Scientist: The target is a PadR family transcriptional regulator from Mycoplasmatota. Its site spans a helical patch, adjoining strands and nearby loops.

Target sequence: MNSQFKKGIIEMCVMAVVSHKDMYGFAVIEQIAREIDVNENTIYPILRRLTTAGYFDTYMEPTGVGAPRKYYRITELGKEKSREYADEWSKFLTGVFKLLGGTQA

Starting nanobody: QVQLQESGGGLVQAGESLRLSCAASGGTFSIDVMGWFRQAPGKEREFVASIMWGRGSTYAMDFVKGRFTISRDNSKNTLYLQMNSLKPEDTAVYYCAAFVEMASDSGYYDLLYWGQGTQVTVSS

The predicted pose of the binder on its target:
Amino acid sequence: MNSQFKKGIIEMCVMAVVSHKDMYGFAVIEQIAREIDVNENTIYPILRRLTTAGYFDTYMEPTGVGAPRKYYRITELGKEKSREYADEWSKFLTGVFKLLGGTQA
Amino acid sequence: QVQLQESGGGLVQAGESLRLSCAASGGTFSIDVMGWFRQAPGKEREFVASIMWGRGSTYAMDFVKGRFTISRDNSKNTLYLQMNSLKPEDTAVYYCAAFVEMASDSGYYDLLYWGQGTQVTVSS
Repeated sequence: MNSQFKKGIIEMCVMAVVSHKDMYGFAVIEQIAREIDVNENTIYPILRRLTTAGYFDTYMEPTGVGAPRKYYRITELGKEKSREYADEWSKFLTGVFKLLGGTQA
Repeated sequence: QVQLQESGGGLVQAGESLRLSCAASGGTFSIDVMGWFRQAPGKEREFVASIMWGRGSTYAMDFVKGRFTISRDNSKNTLYLQMNSLKPEDTAVYYCAAFVEMASDSGYYDLLYWGQGTQVTVSS
């Protein structure tokens, strides 16, 4: 699969995961890795890019003991972009699956 | 390496105000988020507030809302904490912390740095 094409899907997945709840970076990796082969070298650059674009905010989670974690929170602009991505990819993948003979029982 | 230096602490009377500063320096780096923590004698270090460097979004604990204001000056790589209506229970060493991105040939890092602390003492 083309690496740029794969990165676009993973980016949409990162936005979707964070849109459901605020997450620290390793939690994003863990959740996506359950379905797609990814690691920190793939996910952290995407988190950085989406944050720079204004789609995520970051904050320090308060802790009673130990080092704080950095959390990502989706912005209103990010929610709009996430819906746009989800709609675009959903239409594309529906078409792909229809051409592959309809994978759902 | 990145160094964080707090200043602005001191002895004040209850009800007075202080402004803490934390300057970040040392090499090439990008600040992602900075924040303040405090540690009173015999207690664990506790989070006070943080600010996202780029967008300026803030997050603060309930015990300081309305009294403390976190801010930053991107051009000076400096974090501030304006503390108003100070109480004796605000007496603590205040620490600056930063998540900083470091340039590297081997990839991207999110590194956490701490300052040395500045003492704030609020007398009754």

How do they meet?

Colleague: Every structure and binding outcome here is computed, not measured. Numbering is sequential along each chain, and residues are the binder's unless marked as the target's. Val33, Phe37, Phe47 and Phe99 surround target Met60, while Asp32 and Asp110 pair with target Lys70.

Scientist: The first round is Glu101Asp/Ser104Leu/Asp110Glu, in CDR3. Gain, loss or neutral?

Colleague: A predicted gain, making it the current lead. Asp101 switches its salt bridge from target Arg48 to target Lys70. Glu110 keeps its own bridge and reaches target Tyr44 and Tyr72, plausibly through its extra length. Leu104 makes no lasting contact.

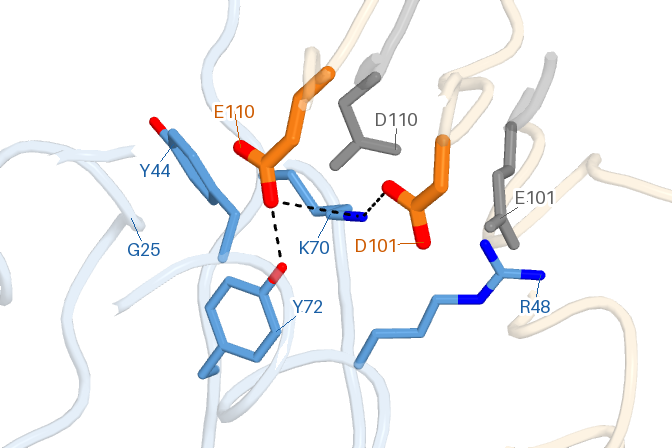
Asp110Glu/Glu101Asp near target Arg48, Lys70 and Tyr72, with old side chains gray, new ones orange and target residues blue. Only one of the repeated predictions is pictured each time, with dashes for its possible hydrogen bonds; the description keeps to bonds found in a majority of the models.

Scientist: Does Val33Ile/Gly35Tyr/Ala97Glu/Leu112Asn cost us binding?

Colleague: Yes, a large predicted loss, with no reliable pose. All four positions lie by target Met60 or Pro68, where added bulk and polarity may disrupt hydrophobic packing.

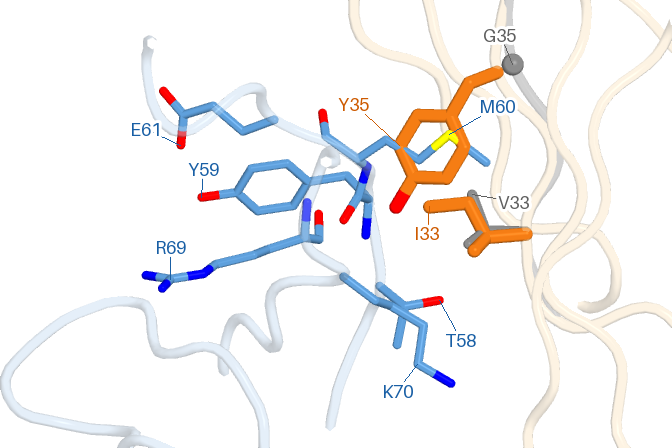
Val33Ile/Gly35Tyr overlaid on the earlier pose, near target Tyr59 and Met60.

Scientist: Does Gly54Ile/Met102Glu/Glu110Asp lose or gain affinity?

Colleague: It loses predicted affinity. Positions 54 and 102 stay unengaged, but the shorter Asp110 drops the hydrogen bond to target Tyr72, and Asp101 trades target Lys70 for target Arg48.

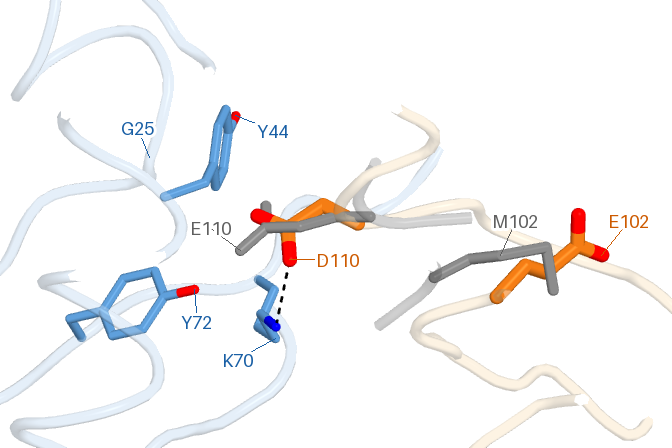
Glu110Asp/Met102Glu with target Tyr44, Lys70 and Tyr72.

Scientist: Would Ala97Leu/Tyr108His/Glu110Leu be preferred over the current lead?

Colleague: No, the lead is expected to bind far better. The variant's placement is uncertain, but leucine cannot replace Glu110's polar bonds to target Lys70 and Tyr72.

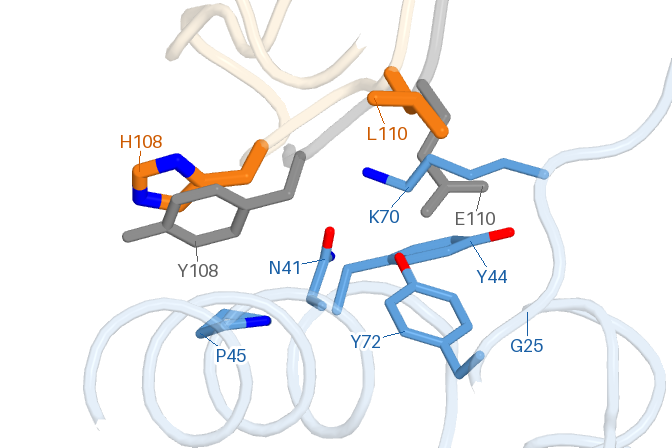
Glu110Leu/Tyr108His with target Pro45, Lys70 and Tyr72.

Scientist: Is Phe29Ser/Ser57Asn/Tyr59Asn a stronger or weaker candidate?

Colleague: Stronger, by prediction, and it becomes the lead. In CDR2, Asn59 still rests against target Tyr59 and adds a hydrogen bond to target Met60's backbone, which may secure the strand contact. Asn57 preserves the bond to target Asp57, and Ser29 stays unengaged.

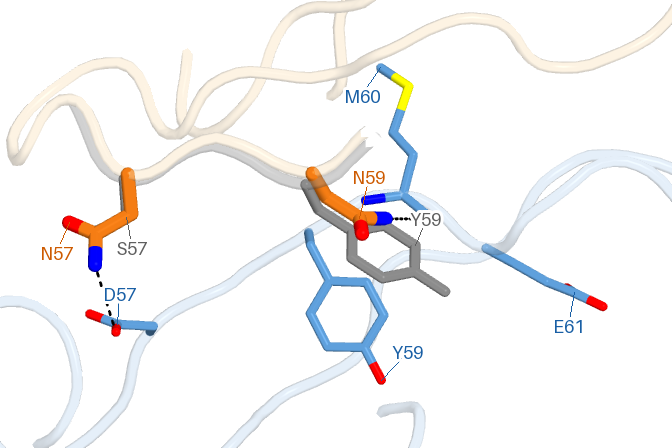
Tyr59Asn/Ser57Asn with target Asp57, Tyr59 and Met60.

Scientist: Say whether Ala103Asn/Ser106Ala/Tyr108Gln raises binding.

Colleague: It doesn't; predicted binding is about flat, so the lead stays. Position 108 lets go of the target helix and Glu110 loses its salt bridge. New packing, Leu104 against target Arg48 and Tyr109 against target Tyr44, may compensate.

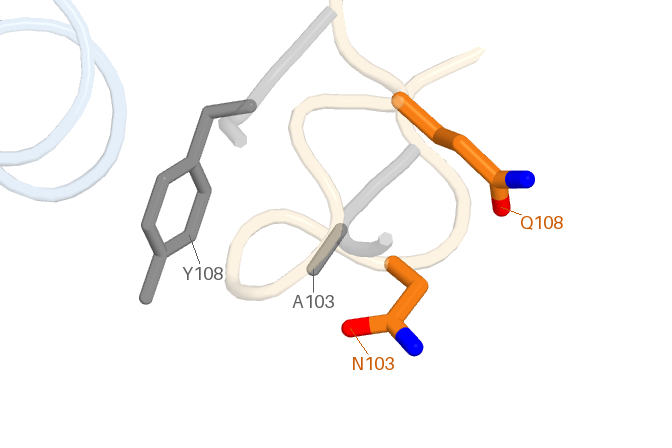
Tyr108Gln/Ala103Asn, with the old binder overlaid on the new pose.

Scientist: How would you label Gly54Arg/Phe99Arg/Asp101Glu/Met102Gly?

Colleague: A large predicted loss, without a dependable pose. Phe99 lies against target Met60, Pro68, Arg69 and Lys70, so arginine there may both spoil packing and repel the basic pair.

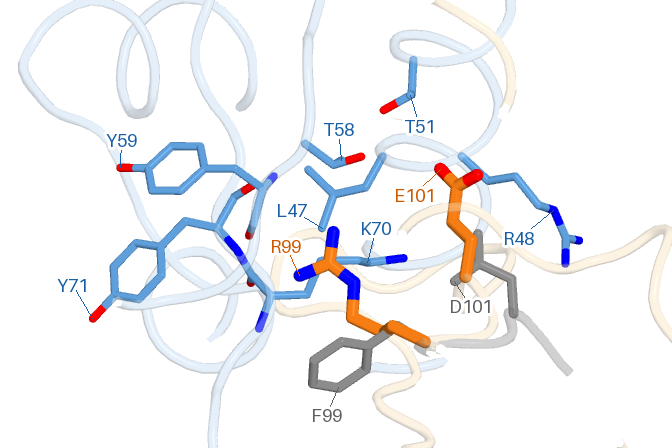
Phe99Arg/Asp101Glu overlaid on the earlier pose, near target Arg48 and Lys70.

Scientist: Does Gly54Ser/Leu104Asp/Ser106Ala/Tyr108Gln cost anything?

Colleague: No, it gains predicted binding and becomes the lead. Gln108 gives up tyrosine's packing against target Tyr44 but keeps target Asn41 and Pro45, and hydrogen-bonds to target Arg48. The other three make no lasting contact. Gln108 is disengaged in round six, so its surroundings seem to matter, though the contacts don't show how.

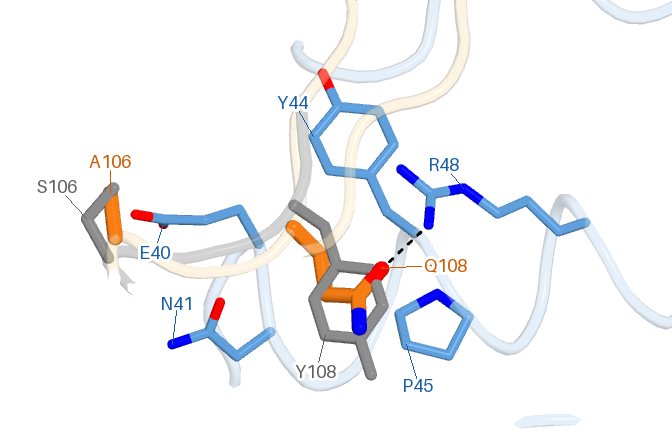
Tyr108Gln/Ser106Ala with target Asn41, Pro45 and Arg48.

Scientist: Does affinity rise or fall with Ala98Phe/Asp101Glu/Gln108Asp/Glu110Tyr?

Colleague: Predicted affinity falls sharply, and no clear pose emerges. Tyr110 removes a charge facing target Lys70, and Asp108 may be too short to reproduce glutamine's helix contacts.

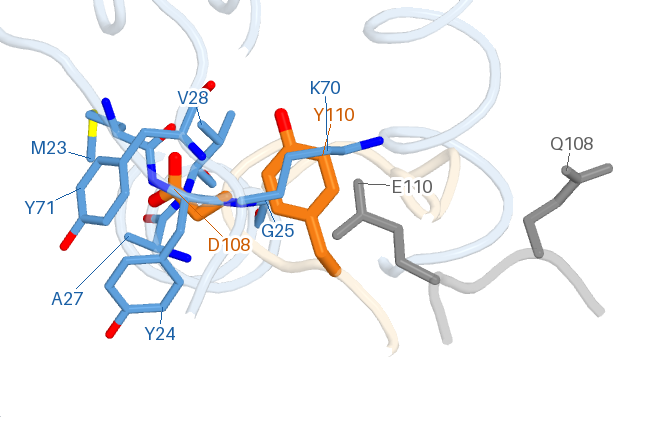
Gln108Asp/Glu110Tyr overlaid on the earlier pose, near target Tyr24, Gly25 and Lys70.

Scientist: Would Asp32His/Met34Leu/Gln108Trp/Tyr109Trp be preferred?

Colleague: No, the lead's modelled binding is far better. With no trustworthy pose, I can only infer that losing Asp32's salt bridge to target Lys70 hurts, or that two tryptophans crowd the helix.

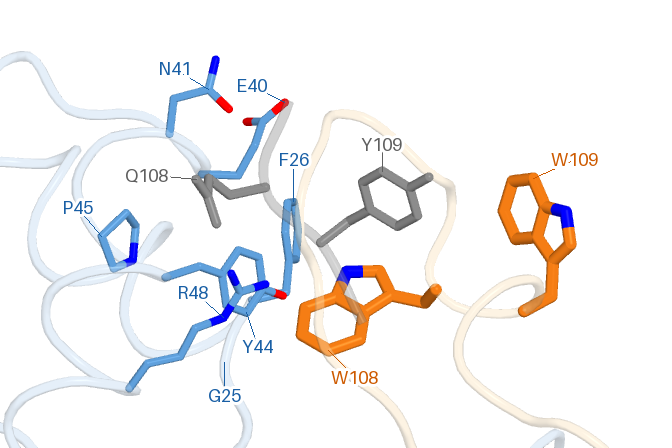
Gln108Trp/Tyr109Trp overlaid on the earlier pose, near target Asn41, Tyr44 and Arg48.

Scientist: Is Phe99Asp/Gln108Tyr/Glu110Asp stronger or weaker?

Colleague: Weaker, the prediction suggests. Asp99 gains a salt bridge to target Lys70 but loses target Met60, Pro68 and Arg69, while Asp110 only grazes the surface. Tyr108's broader helix packing apparently cannot compensate.

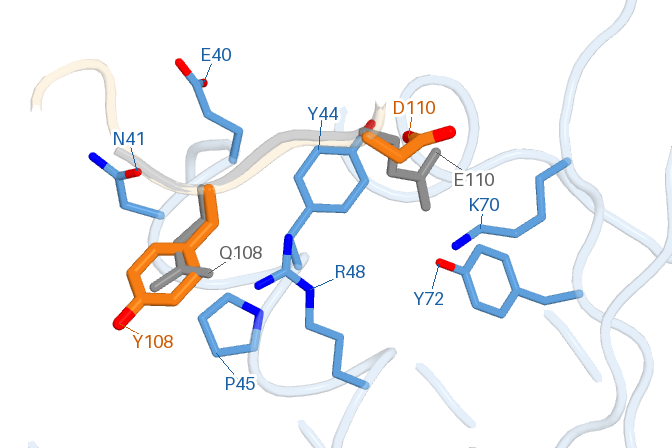
Gln108Tyr/Glu110Asp with target Tyr44, Arg48 and Lys70.

Scientist: Does Ser50Gly/Met52His/Asp101Thr raise binding?

Colleague: No, it greatly lowers predicted binding, leaving the pose unresolved. Glycine lacks Ser50's hydroxyl, the likely partner of target Met60's backbone, and threonine lacks Asp101's charge for target Lys70. Either could matter.

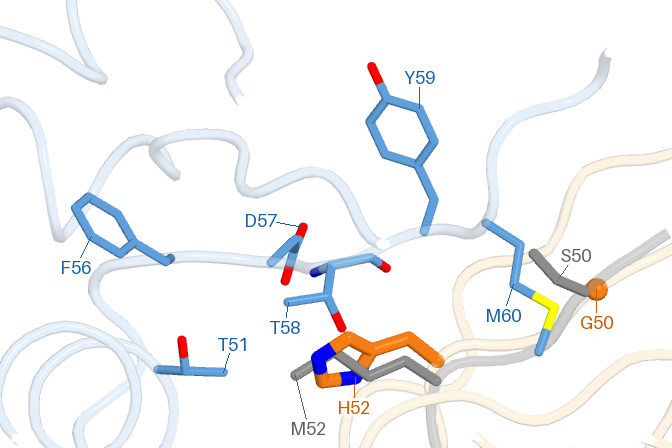
Met52His/Ser50Gly with target Asp57 and Met60.

Scientist: Gain, loss or neutral for Phe99Ile/Gly107Leu/Glu110Ala?

Colleague: A large computed loss, with no settled pose. Alanine cannot bond to target Lys70 and Tyr72 as glutamate does, and branched isoleucine may fit poorly where the flat ring lies.

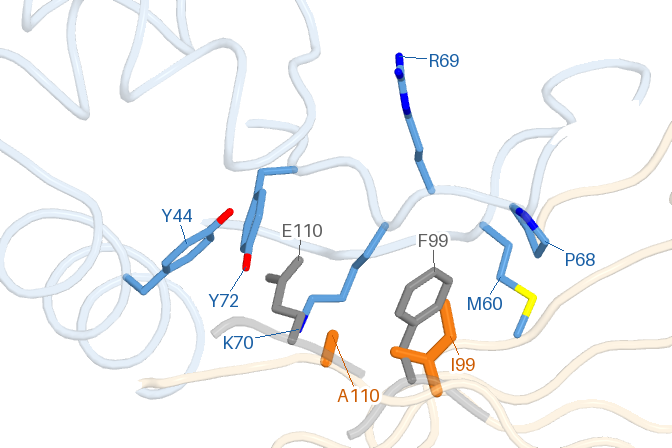
Phe99Ile/Glu110Ala with target Met60, Lys70 and Tyr72.

Scientist: Is there a cost to Val33Ala/Asp101Glu/Met102Pro?

Colleague: Yes, predicted binding drops steeply, and placement is unreliable. Alanine probably leaves a gap against the target strand, while proline may distort the backbone through which Met102 bonds to target Arg48.

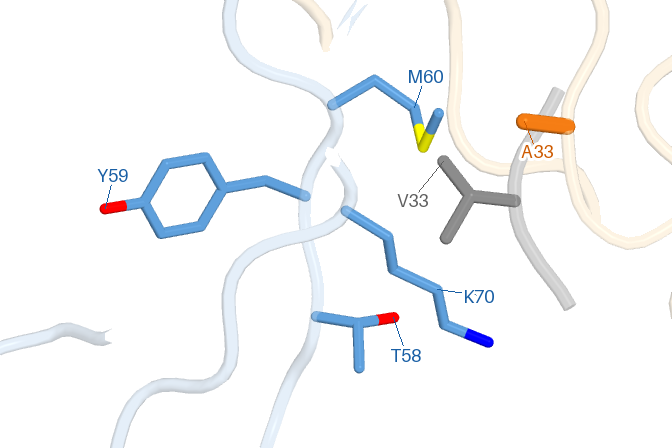
Val33Ala with target Thr58, Tyr59, Met60 and Lys70.

Scientist: Tell me whether Val33His/Phe99Ser/Glu110Asp loses or gains affinity.

Colleague: It loses heavily in the prediction, and the pose shifts. His33 gains hydrogen bonds to target Thr58, but Asp32 loses its own. Ser99 only brushes target Met60 and Asp110 disengages, so the new bonds seem a poor trade.

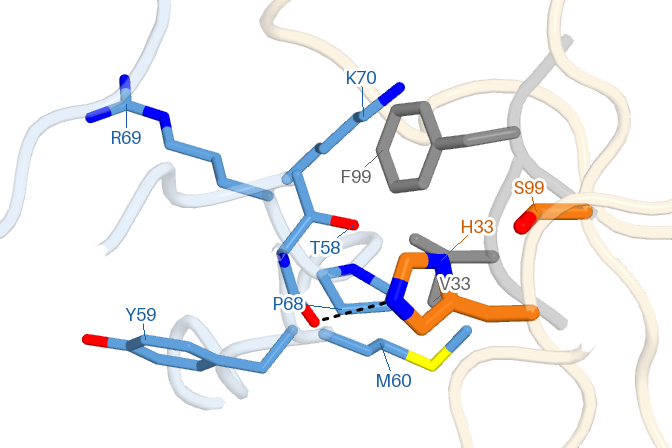
Val33His/Phe99Ser with target Thr58, Met60 and Pro68.

Scientist: Would Met52Leu/Asp101Asn/Gly107Tyr be favored over the current lead?

Colleague: No, it is expected to bind far worse, with no convincing pose. Neutral Asn101 cannot form the salt bridge to target Lys70, and Tyr107 may restrict the loop near target Asn41.

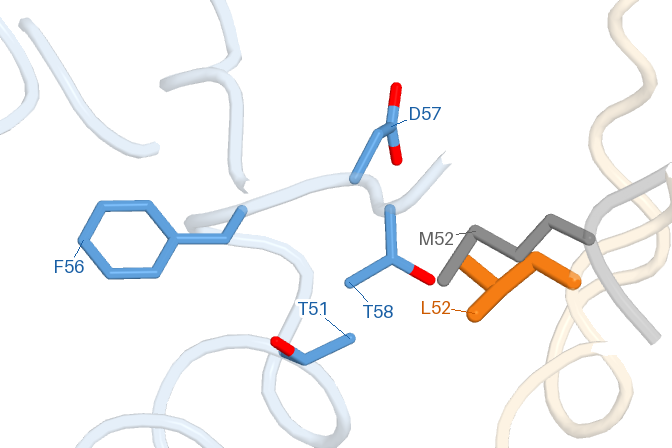
Met52Leu with target Phe56, Asp57 and Thr58.

Scientist: Would Gly35Phe/Asn57Asp/Phe99Val be stronger or weaker?

Colleague: Far weaker, as modelled, and its position is uncertain. Asp57 would face the like charge of target Asp57, while the other mutations may upset packing around target Met60.

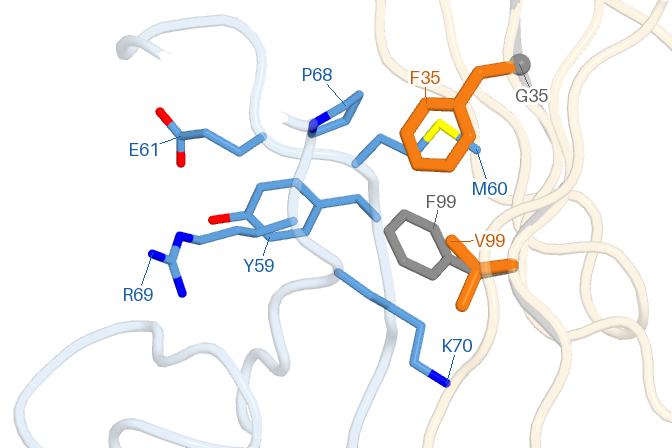
Phe99Val/Gly35Phe overlaid on the earlier pose, near target Met60 and Pro68.

Scientist: Which design is best overall?

Colleague: The round-eight lead, carrying the mutations of rounds one, five and eight. Its predicted binding is far better than the start's, with moderate confidence in the interface.

Final sequence: QVQLQESGGGLVQAGESLRLSCAASGGTSSIDVMGWFRQAPGKEREFVASIMWSRGNTNAMDFVKGRFTISRDNSKNTLYLQMNSLKPEDTAVYYCAAFVDMADDAGQYELLYWGQGTQVTVSS

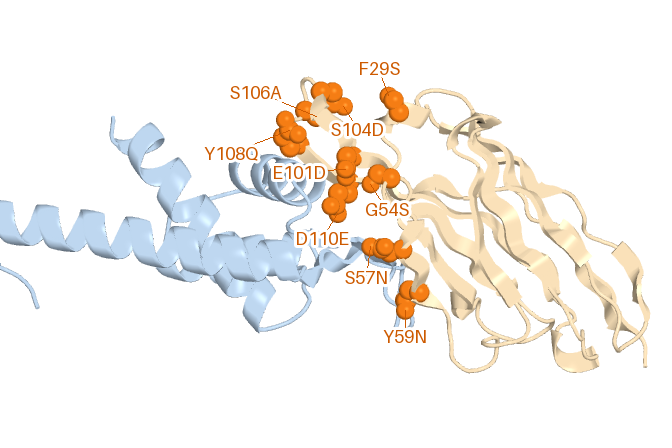
The final complex, target pale blue and binder pale orange, with side chains differing from the start as orange spheres.

Scientist: What does this target want from a binder?

Colleague: The predictions favor hydrophobic cover for target Met60 and Pro68, shared among Val33, Phe37, Phe47, Phe99, Leu112 and Trp114. They favor acids around target Lys70: Asp32, Asp101 and Glu110, which is long enough to reach target Tyr72. Neutral hydrogen-bonding side chains suit the target strand (Ser50, Asn57, Asn59) and, in a suitable loop, the helix (Gln108).

They disfavor replacing Phe99, shortening or neutralizing Glu110, removing the other two acids, and adding bulk at 35 or 97. Every round combines mutations, so each position's share remains an inference.